User: The target is the HigA2-like helix-turn-helix domain-containing protein from a Thiotrichaceae bacterium.

Target sequence: MTTHQTKSSGNVFADLGIEDSANFKIRAELMMAIDQWVHSSRLKQKDAAEILGIKQSRVSDLVNGKIDKFTVDFLINLLALTEQKVELKIKAA

Starting nanobody, numbered sequentially like the target: QVQLVETGGGLVQPGGSLRLSCTASGFISSSGIITWYRQAPGKQRELVAVIRLGVDHTNYTDSVRGRFTISRDNTKNMVYLQMNSLKPEDTAVYYCNVLGNPSWGQGTQVTVSS

Co-folded model of the target and the binder:
Amino acid sequence: MTTHQTKSSGNVFADLGIEDSANFKIRAELMMAIDQWVHSSRLKQKDAAEILGIKQSRVSDLVNGKIDKFTVDFLINLLALTEQKVELKIKAA
Amino acid sequence: QVQLVETGGGLVQPGGSLRLSCTASGFISSSGIITWYRQAPGKQRELVAVIRLGVDHTNYTDSVRGRFTISRDNTKNMVYLQMNSLKPEDTAVYYCNVLGNPSWGQGTQVTVSS
């Protein structure tokens, strides 16, 4: 089968006209990675909160995708506590 | 790596309705961001609708706002696109995807014609 892969539109948030869309997308991806860790570890939110050193309400905000409540710096620090590694790839536009 | 399968396309008359389904074959983050895009012959793929699963926030491109509704069914790991008041310019292959996935599925053909 011929591949039908075309370049994606890039950034869905940019397509929607959201301000600071590149930063927003990075935060979304980091939050999804932490949520993946919560799921794969079979953790309840209170247990994840204890490991991450934050309040359970912050874990709830994270798993419910409240991107506006988080910064990239904060999320990178949280992800380190999930024993995951962040690899940075920078591509020309 | 999750696979997403689009179904529900078909031939419909102008003014008609269709409901497309996007079925995931694996884990999608509870804060996942699911999109519908479409591509008409000879045109670039364009955004149609998006849902942010965790907050159930939806958004639409202007050309479909008020006519299309994106929704989810957590019990079935499915996302839907309800398309009402269909127009010939809505004719396209419709694709769903999740943020961060570089691969696209086969899509589902929607044809709006008399």
């Amino acid at each position: 089968m011929t591949t039908h892969q075309t370049k994606s539109s890039g950034n869905v948030f940019a397509d929607l006209g959201i301000e600071d869309s590149a930063n927003f997308k990075i935060r979304a991806e980091l939050m999804m990675a932490i949520d993946q860790w919560v799921h794969s570890s079979r953790l309840k939110q209170k247990d994840a909160a204890e490991i991450l050193g934050i309040k359970q309400s912050r874990v709830s905000d994270l798993v419910n995708g409240k991107i506006d409540k988080f910064t990239v710096d904060f999320l990178i620090n949280l992800l380190a506590l999930t024993e995951q590694k962040v690899e940075l790839k920078i591509k020309a536009a | 790596q999750v696979q997403l399968v689009e179904t529900g396309g078909g031939l419909v008359q102008p003014g008609g309705s269709l409901r497309l389904s996007c079925t995931a074959s694996g884990f999608i983050s509870s804060s996942g961001i699911i999109t519908w895009y479409r591509q008409a012959p000879g045109k670039q793929r364009e955004l149609v609708a998006v849902i942010r699963l965790g907050v159930d926030h939806t958004n639409y491109t202007d050309s479909v706002r008020g006519r299309f509704t994106i929704s989810r069914d957590n019990t079935k790991n499915m996302v839907y696109l309800q398309m009402n008041s269909l127009k010939p310019e809505d004719t396209a292959v419709y694709y769903c995807n999740v943020l961060g996935n570089p691969s696209w599925g086969q899509g589902t053909q929607v044809t709006v014609s008399s």

All structures and binding outcomes here come from computation, not experiment.

The first trial changes the binder's R to I at position 52, in CDR2. What happens?

Model: R52 rests against target F24 and hydrogen-bonds to the backbone of target G65. The edit is predicted to be harmful, so the starting design remains the current lead. The variant cannot be placed reliably, perhaps because isoleucine lacks arginine's reach and hydrogen-bond donors.

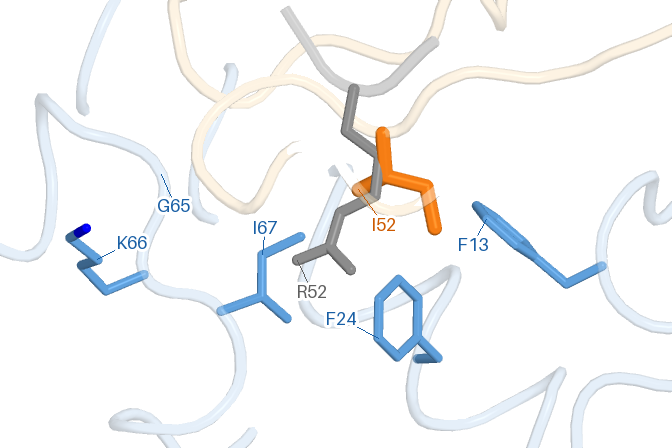
R to I at position 52, with the old side chain gray, the new one orange, and target residues including F24 and G65 blue. Dashes in these pictures mark polar contacts in a single prediction; only those that persist from model to model count as bonds in the text.

User: What about S to T at position 30, in CDR1?

Model: S30 hydrogen-bonds to target D35 and the backbone of target V63. The edit is predicted to be harmless but no improvement, and is not kept. Threonine preserves those bonds, probably because it also carries a hydroxyl.

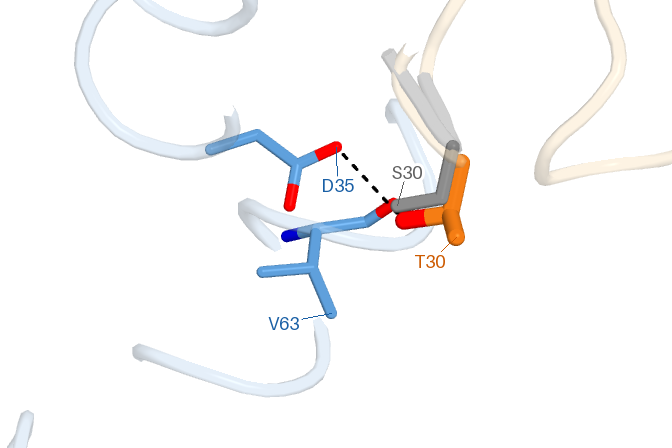
S to T at position 30, with target D35 and V63.

User: And F to L at position 27, in CDR1?

Model: F27 lies against Q36 and H39 on a target helix. The variant is a poorer predicted binder and is dropped. Its placement is uncertain, but leucine may cover that surface less well than a flat ring.

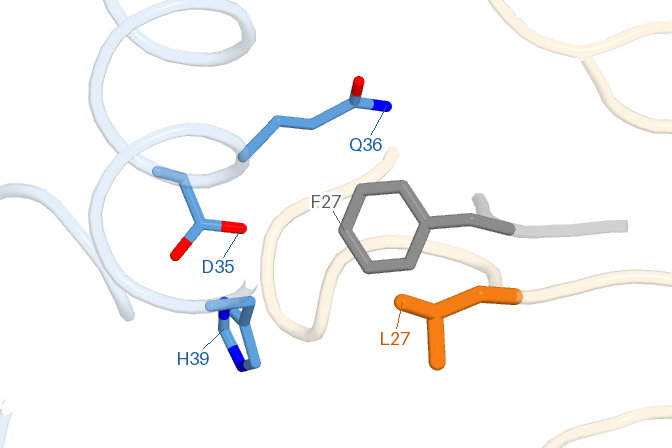
F to L at position 27, with target Q36 and H39.

User: How does S to R at position 30 fare?

Model: Serine links target D35 and V63 through hydrogen bonds. With arginine the modelled interaction gets stronger, and this becomes the current lead. R30 keeps its backbone bond to D35, forms a salt bridge with it, and leans on V63 instead of bonding to it. Pairing opposite charges likely accounts for the gain.

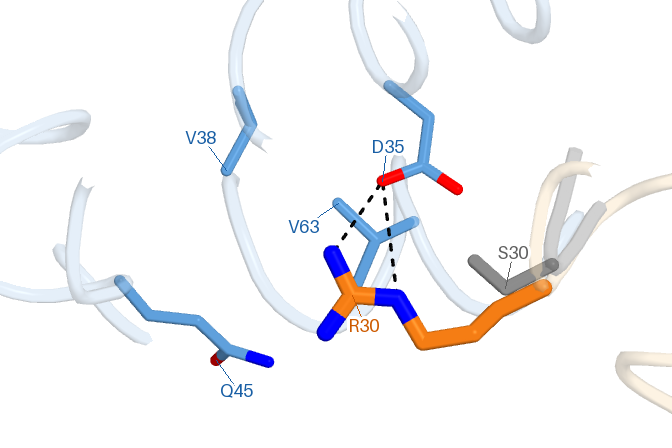
S to R at position 30, with target D35 and V63.

User: What about S to N at position 31, in CDR1?

Model: S31 meets target V63 through a hydrogen bond between their backbones. The variant is far superior by the score and becomes the current lead. N31 retains that bond, adds others to the backbones of target M31 and L62, and nestles against target M32 and V63. Its amide seems to reach backbone groups that serine cannot.

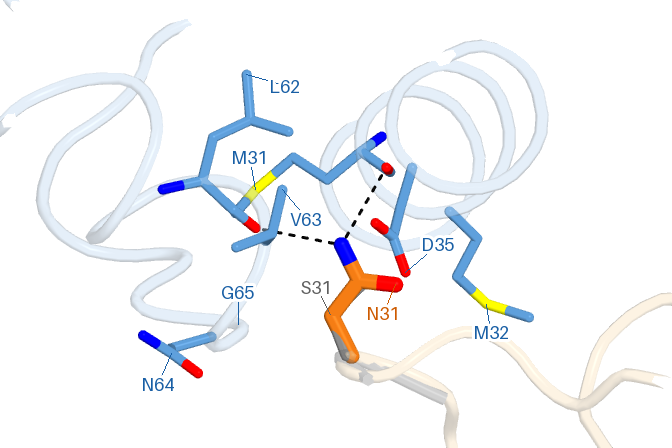
S to N at position 31, with target M31, M32, L62 and V63.

User: And R to D at position 30?

Model: R30 pairs with target D35 and touches target V63. The modelled interaction gets weaker, so arginine stays. Aspartate keeps the backbone bond but loses the salt bridge and puts a negative charge beside D35, which probably repels it.

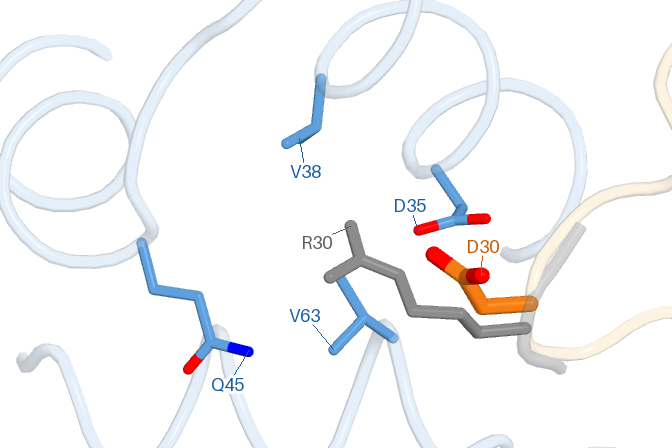
R to D at position 30, with target D35 and V63.

User: What does N to F at position 31 do?

Model: N31 bonds to the target backbone at M31, L62 and V63. This edit is predicted to be very harmful and is discarded. The ring touches target M31, M32, D35, V63 and G65, but those bonds vanish, as does the one between binder V55 and target N64. Bulk apparently cannot replace well-placed polar groups.

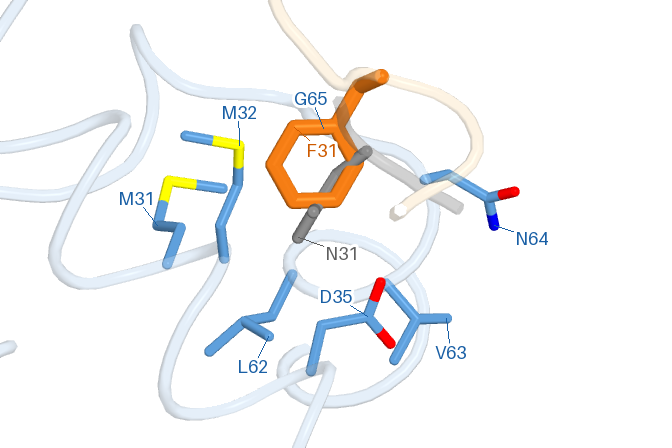
N to F at position 31, with target M31, L62 and V63.

User: How about T to F at position 35, in CDR1?

Model: Binder T35 sits against target V12. The variant is about level by the score, so threonine stays. Phenylalanine touches the same valine, suggesting that the larger side chain finds little more to grip.

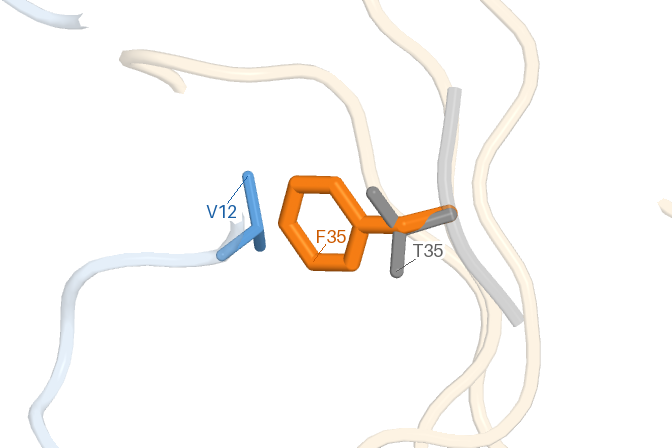
T to F at position 35, with target V12.

User: And G to R at position 54, in CDR2?

Model: G54 only grazes target N64. The result is a much poorer predicted binder, and glycine stays. No dependable complex emerges; the loop may need glycine's small size or backbone freedom.

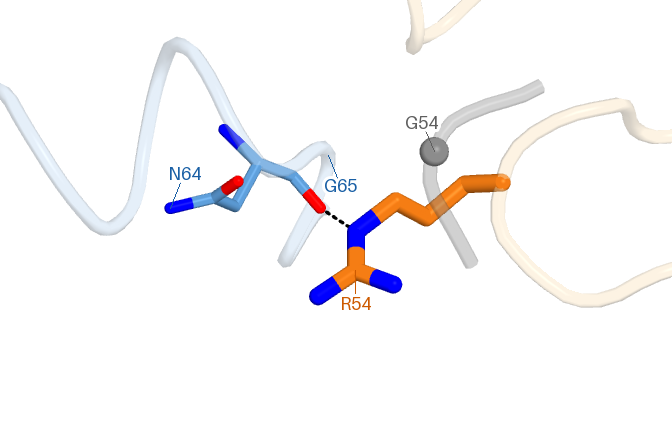
G to R at position 54, with target N64 and G65.

User: What about L to N at position 53, next door?

Model: L53 makes only faint contact with target N64. The modelled interaction gets much weaker, so the edit is dropped. N53 brushes target N64 and G65, while binder R52 and V55 lose their bonds to the target backbone. Leucine may hold CDR2 in the shape those neighbours need.

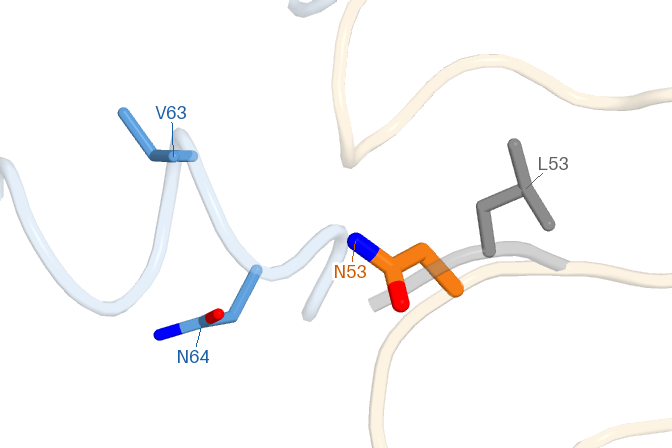
L to N at position 53, with target V63 and N64.

User: How does G to V at position 32, in CDR1, fare?

Model: Binder G32 scarcely reaches target M32. The variant is far inferior by the score and is set aside. It has no trustworthy placement, though a branched side chain could plausibly distort the loop beside binder N31.

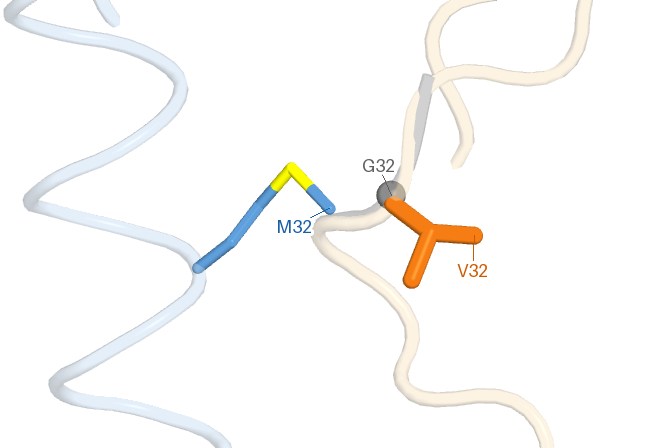
G to V at position 32, laid onto the earlier design's pose, with target M32.

User: What happens with S to G at position 29, in CDR1?

Model: S29 rests against target M32 and D35. The edit is predicted to be harmful, so serine stays. Glycine only skims D35, and neighbouring contacts shift. Removing the side chain probably leaves a gap or loosens the loop.

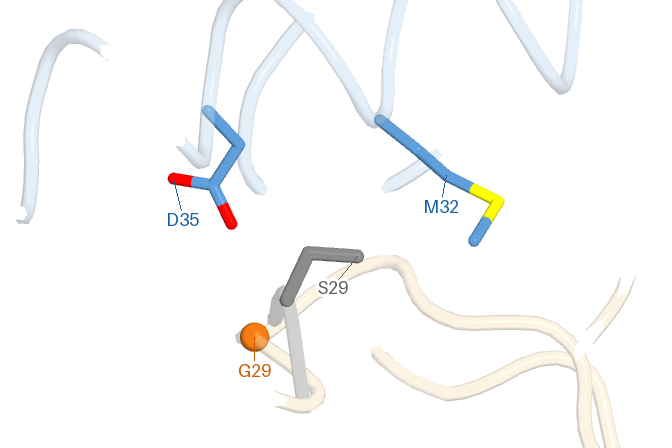
S to G at position 29, with target M32 and D35.

User: And R to F at position 30?

Model: R30 supplies the salt bridge to target D35. Phenylalanine gives a much poorer predicted binder, so arginine remains. The new contacts are uncertain, but a bulky nonpolar ring probably suits this acidic spot badly.

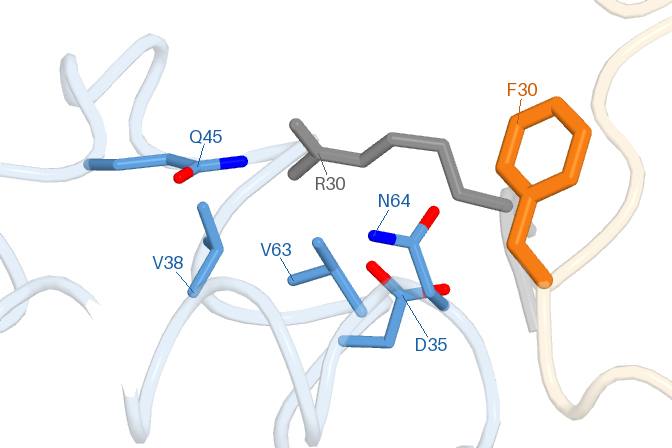
R to F at position 30, with target D35 and V63.

User: What about F to L at position 27, now on the current lead?

Model: F27 still lies against target Q36 and H39. The modelled interaction gets much weaker, and the edit is dropped. Again the variant cannot be placed reliably, suggesting that the ring matters even alongside binder R30 and N31.

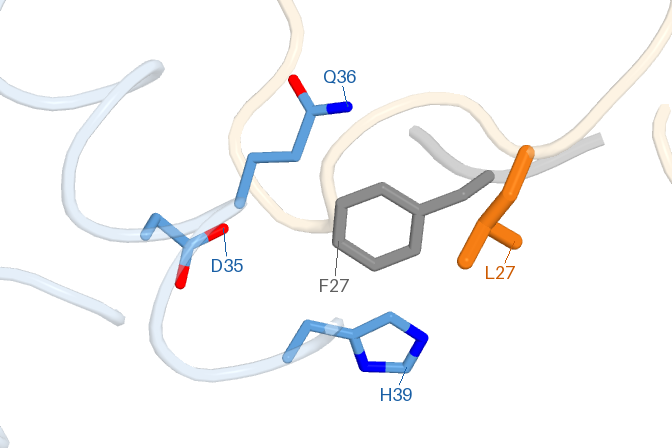
F to L at position 27, with target Q36 and H39.

User: And F to Y at position 27?

Model: Phenylalanine covers target Q36 and H39. This edit is predicted to be helpful, and the variant becomes the current lead. Y27 keeps both contacts and hydrogen-bonds to target D35, while binder S29 gains a bond to the backbone of target M32. The added hydroxyl likely anchors the ring.

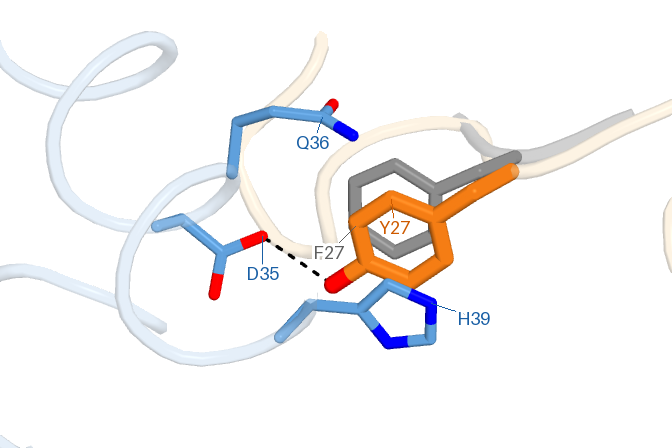
F to Y at position 27, with target D35, Q36 and H39.

User: How does T to F at position 35 fare on this design?

Model: Binder T35 now only grazes target V12. The modelled interaction is essentially unchanged, and threonine stays. F35 sits against V12 and binder Y37 gains a bond to target D15; the contacts do not explain why this brings no benefit.

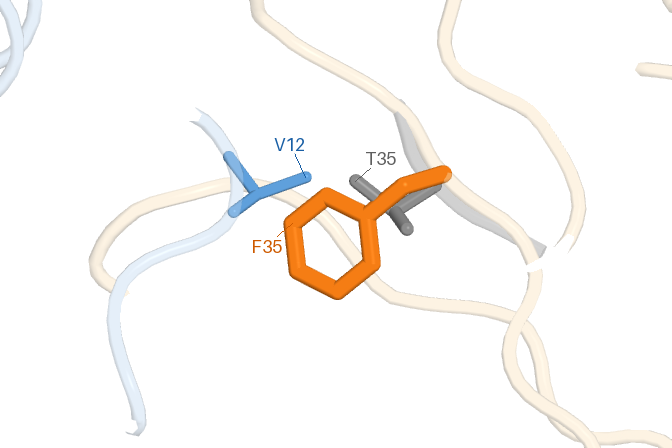
T to F at position 35, with target V12.

User: What about Y to S at position 27?

Model: Y27 bonds to target D35 and lies against target Q36 and H39. The variant is far inferior by the score, so tyrosine stays. Its placement is doubtful, but a hydroxyl without the ring probably lacks both reach and surface.

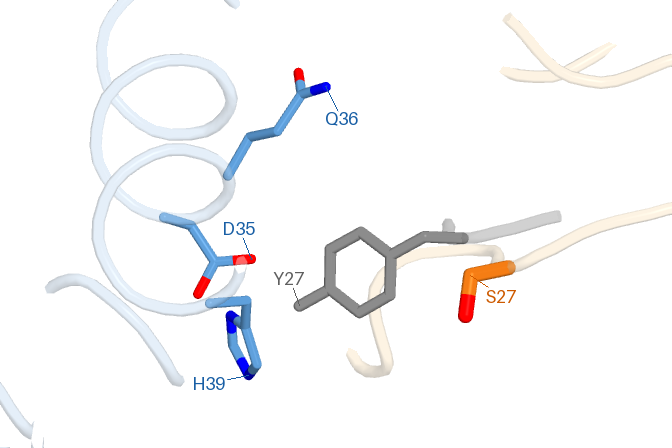
Y to S at position 27, with target D35, Q36 and H39.

User: And L to K at position 99, in CDR3?

Model: L99 touches target K25, E29 and M32. The edit is predicted to be very harmful and is discarded. No reliable complex emerges. Lysine may lose nonpolar contact and repel K25, despite the nearby E29.

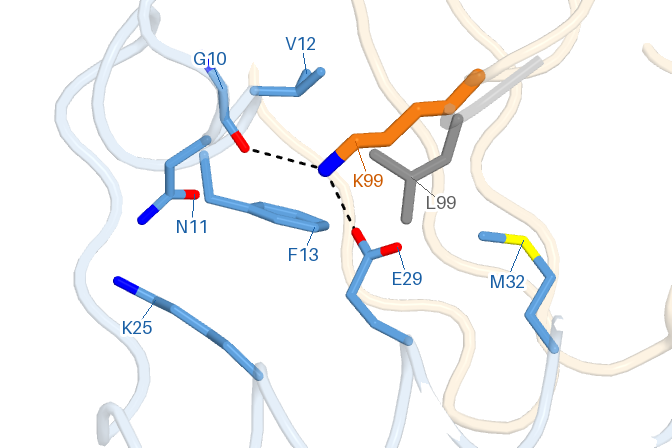
L to K at position 99, with target K25, E29 and M32.

User: Which design is best overall, and what does this target want?

Model: The best carries F to Y at position 27, S to R at position 30 and S to N at position 31, and is a far better predicted binder than the start, with a confidently modelled interface.

Final sequence: QVQLVETGGGLVQPGGSLRLSCTASGYISRNGIITWYRQAPGKQRELVAVIRLGVDHTNYTDSVRGRFTISRDNTKNMVYLQMNSLKPEDTAVYYCNVLGNPSWGQGTQVTVSS

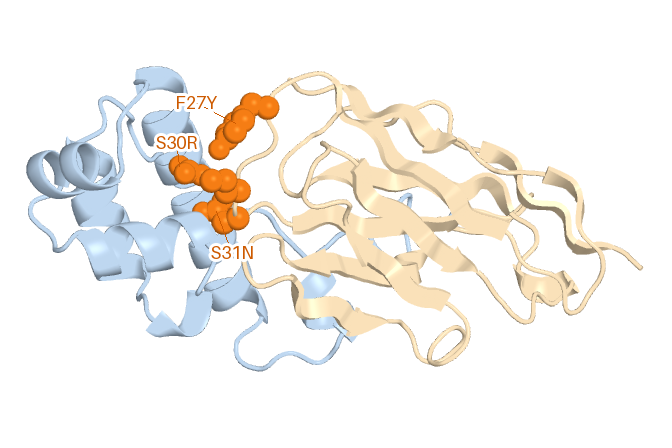
The final complex, with the target pale blue, the binder pale orange, and side chains that differ from the start as orange spheres.

The predictions favor a CDR1 gathered around target D35 and V63: an aromatic ring at 27, preferably tyrosine, serine rather than glycine at 29, arginine's positive charge at 30, and asparagine at 31 to bond with the target backbone. They also favor keeping the long, hydrogen-bonding R52 and the nonpolar L99. Binder I33, L47 and V50 cover the target's hydrophobic V12, F13 and L16, though no trial tests them.

The predictions disfavor losing the ring at 27, aspartate at 30, phenylalanine at 30 or 31, and lysine at 99. They also favor leaving binder G32, L53 and G54 alone, since these hardly touch the target but probably shape the loops that do.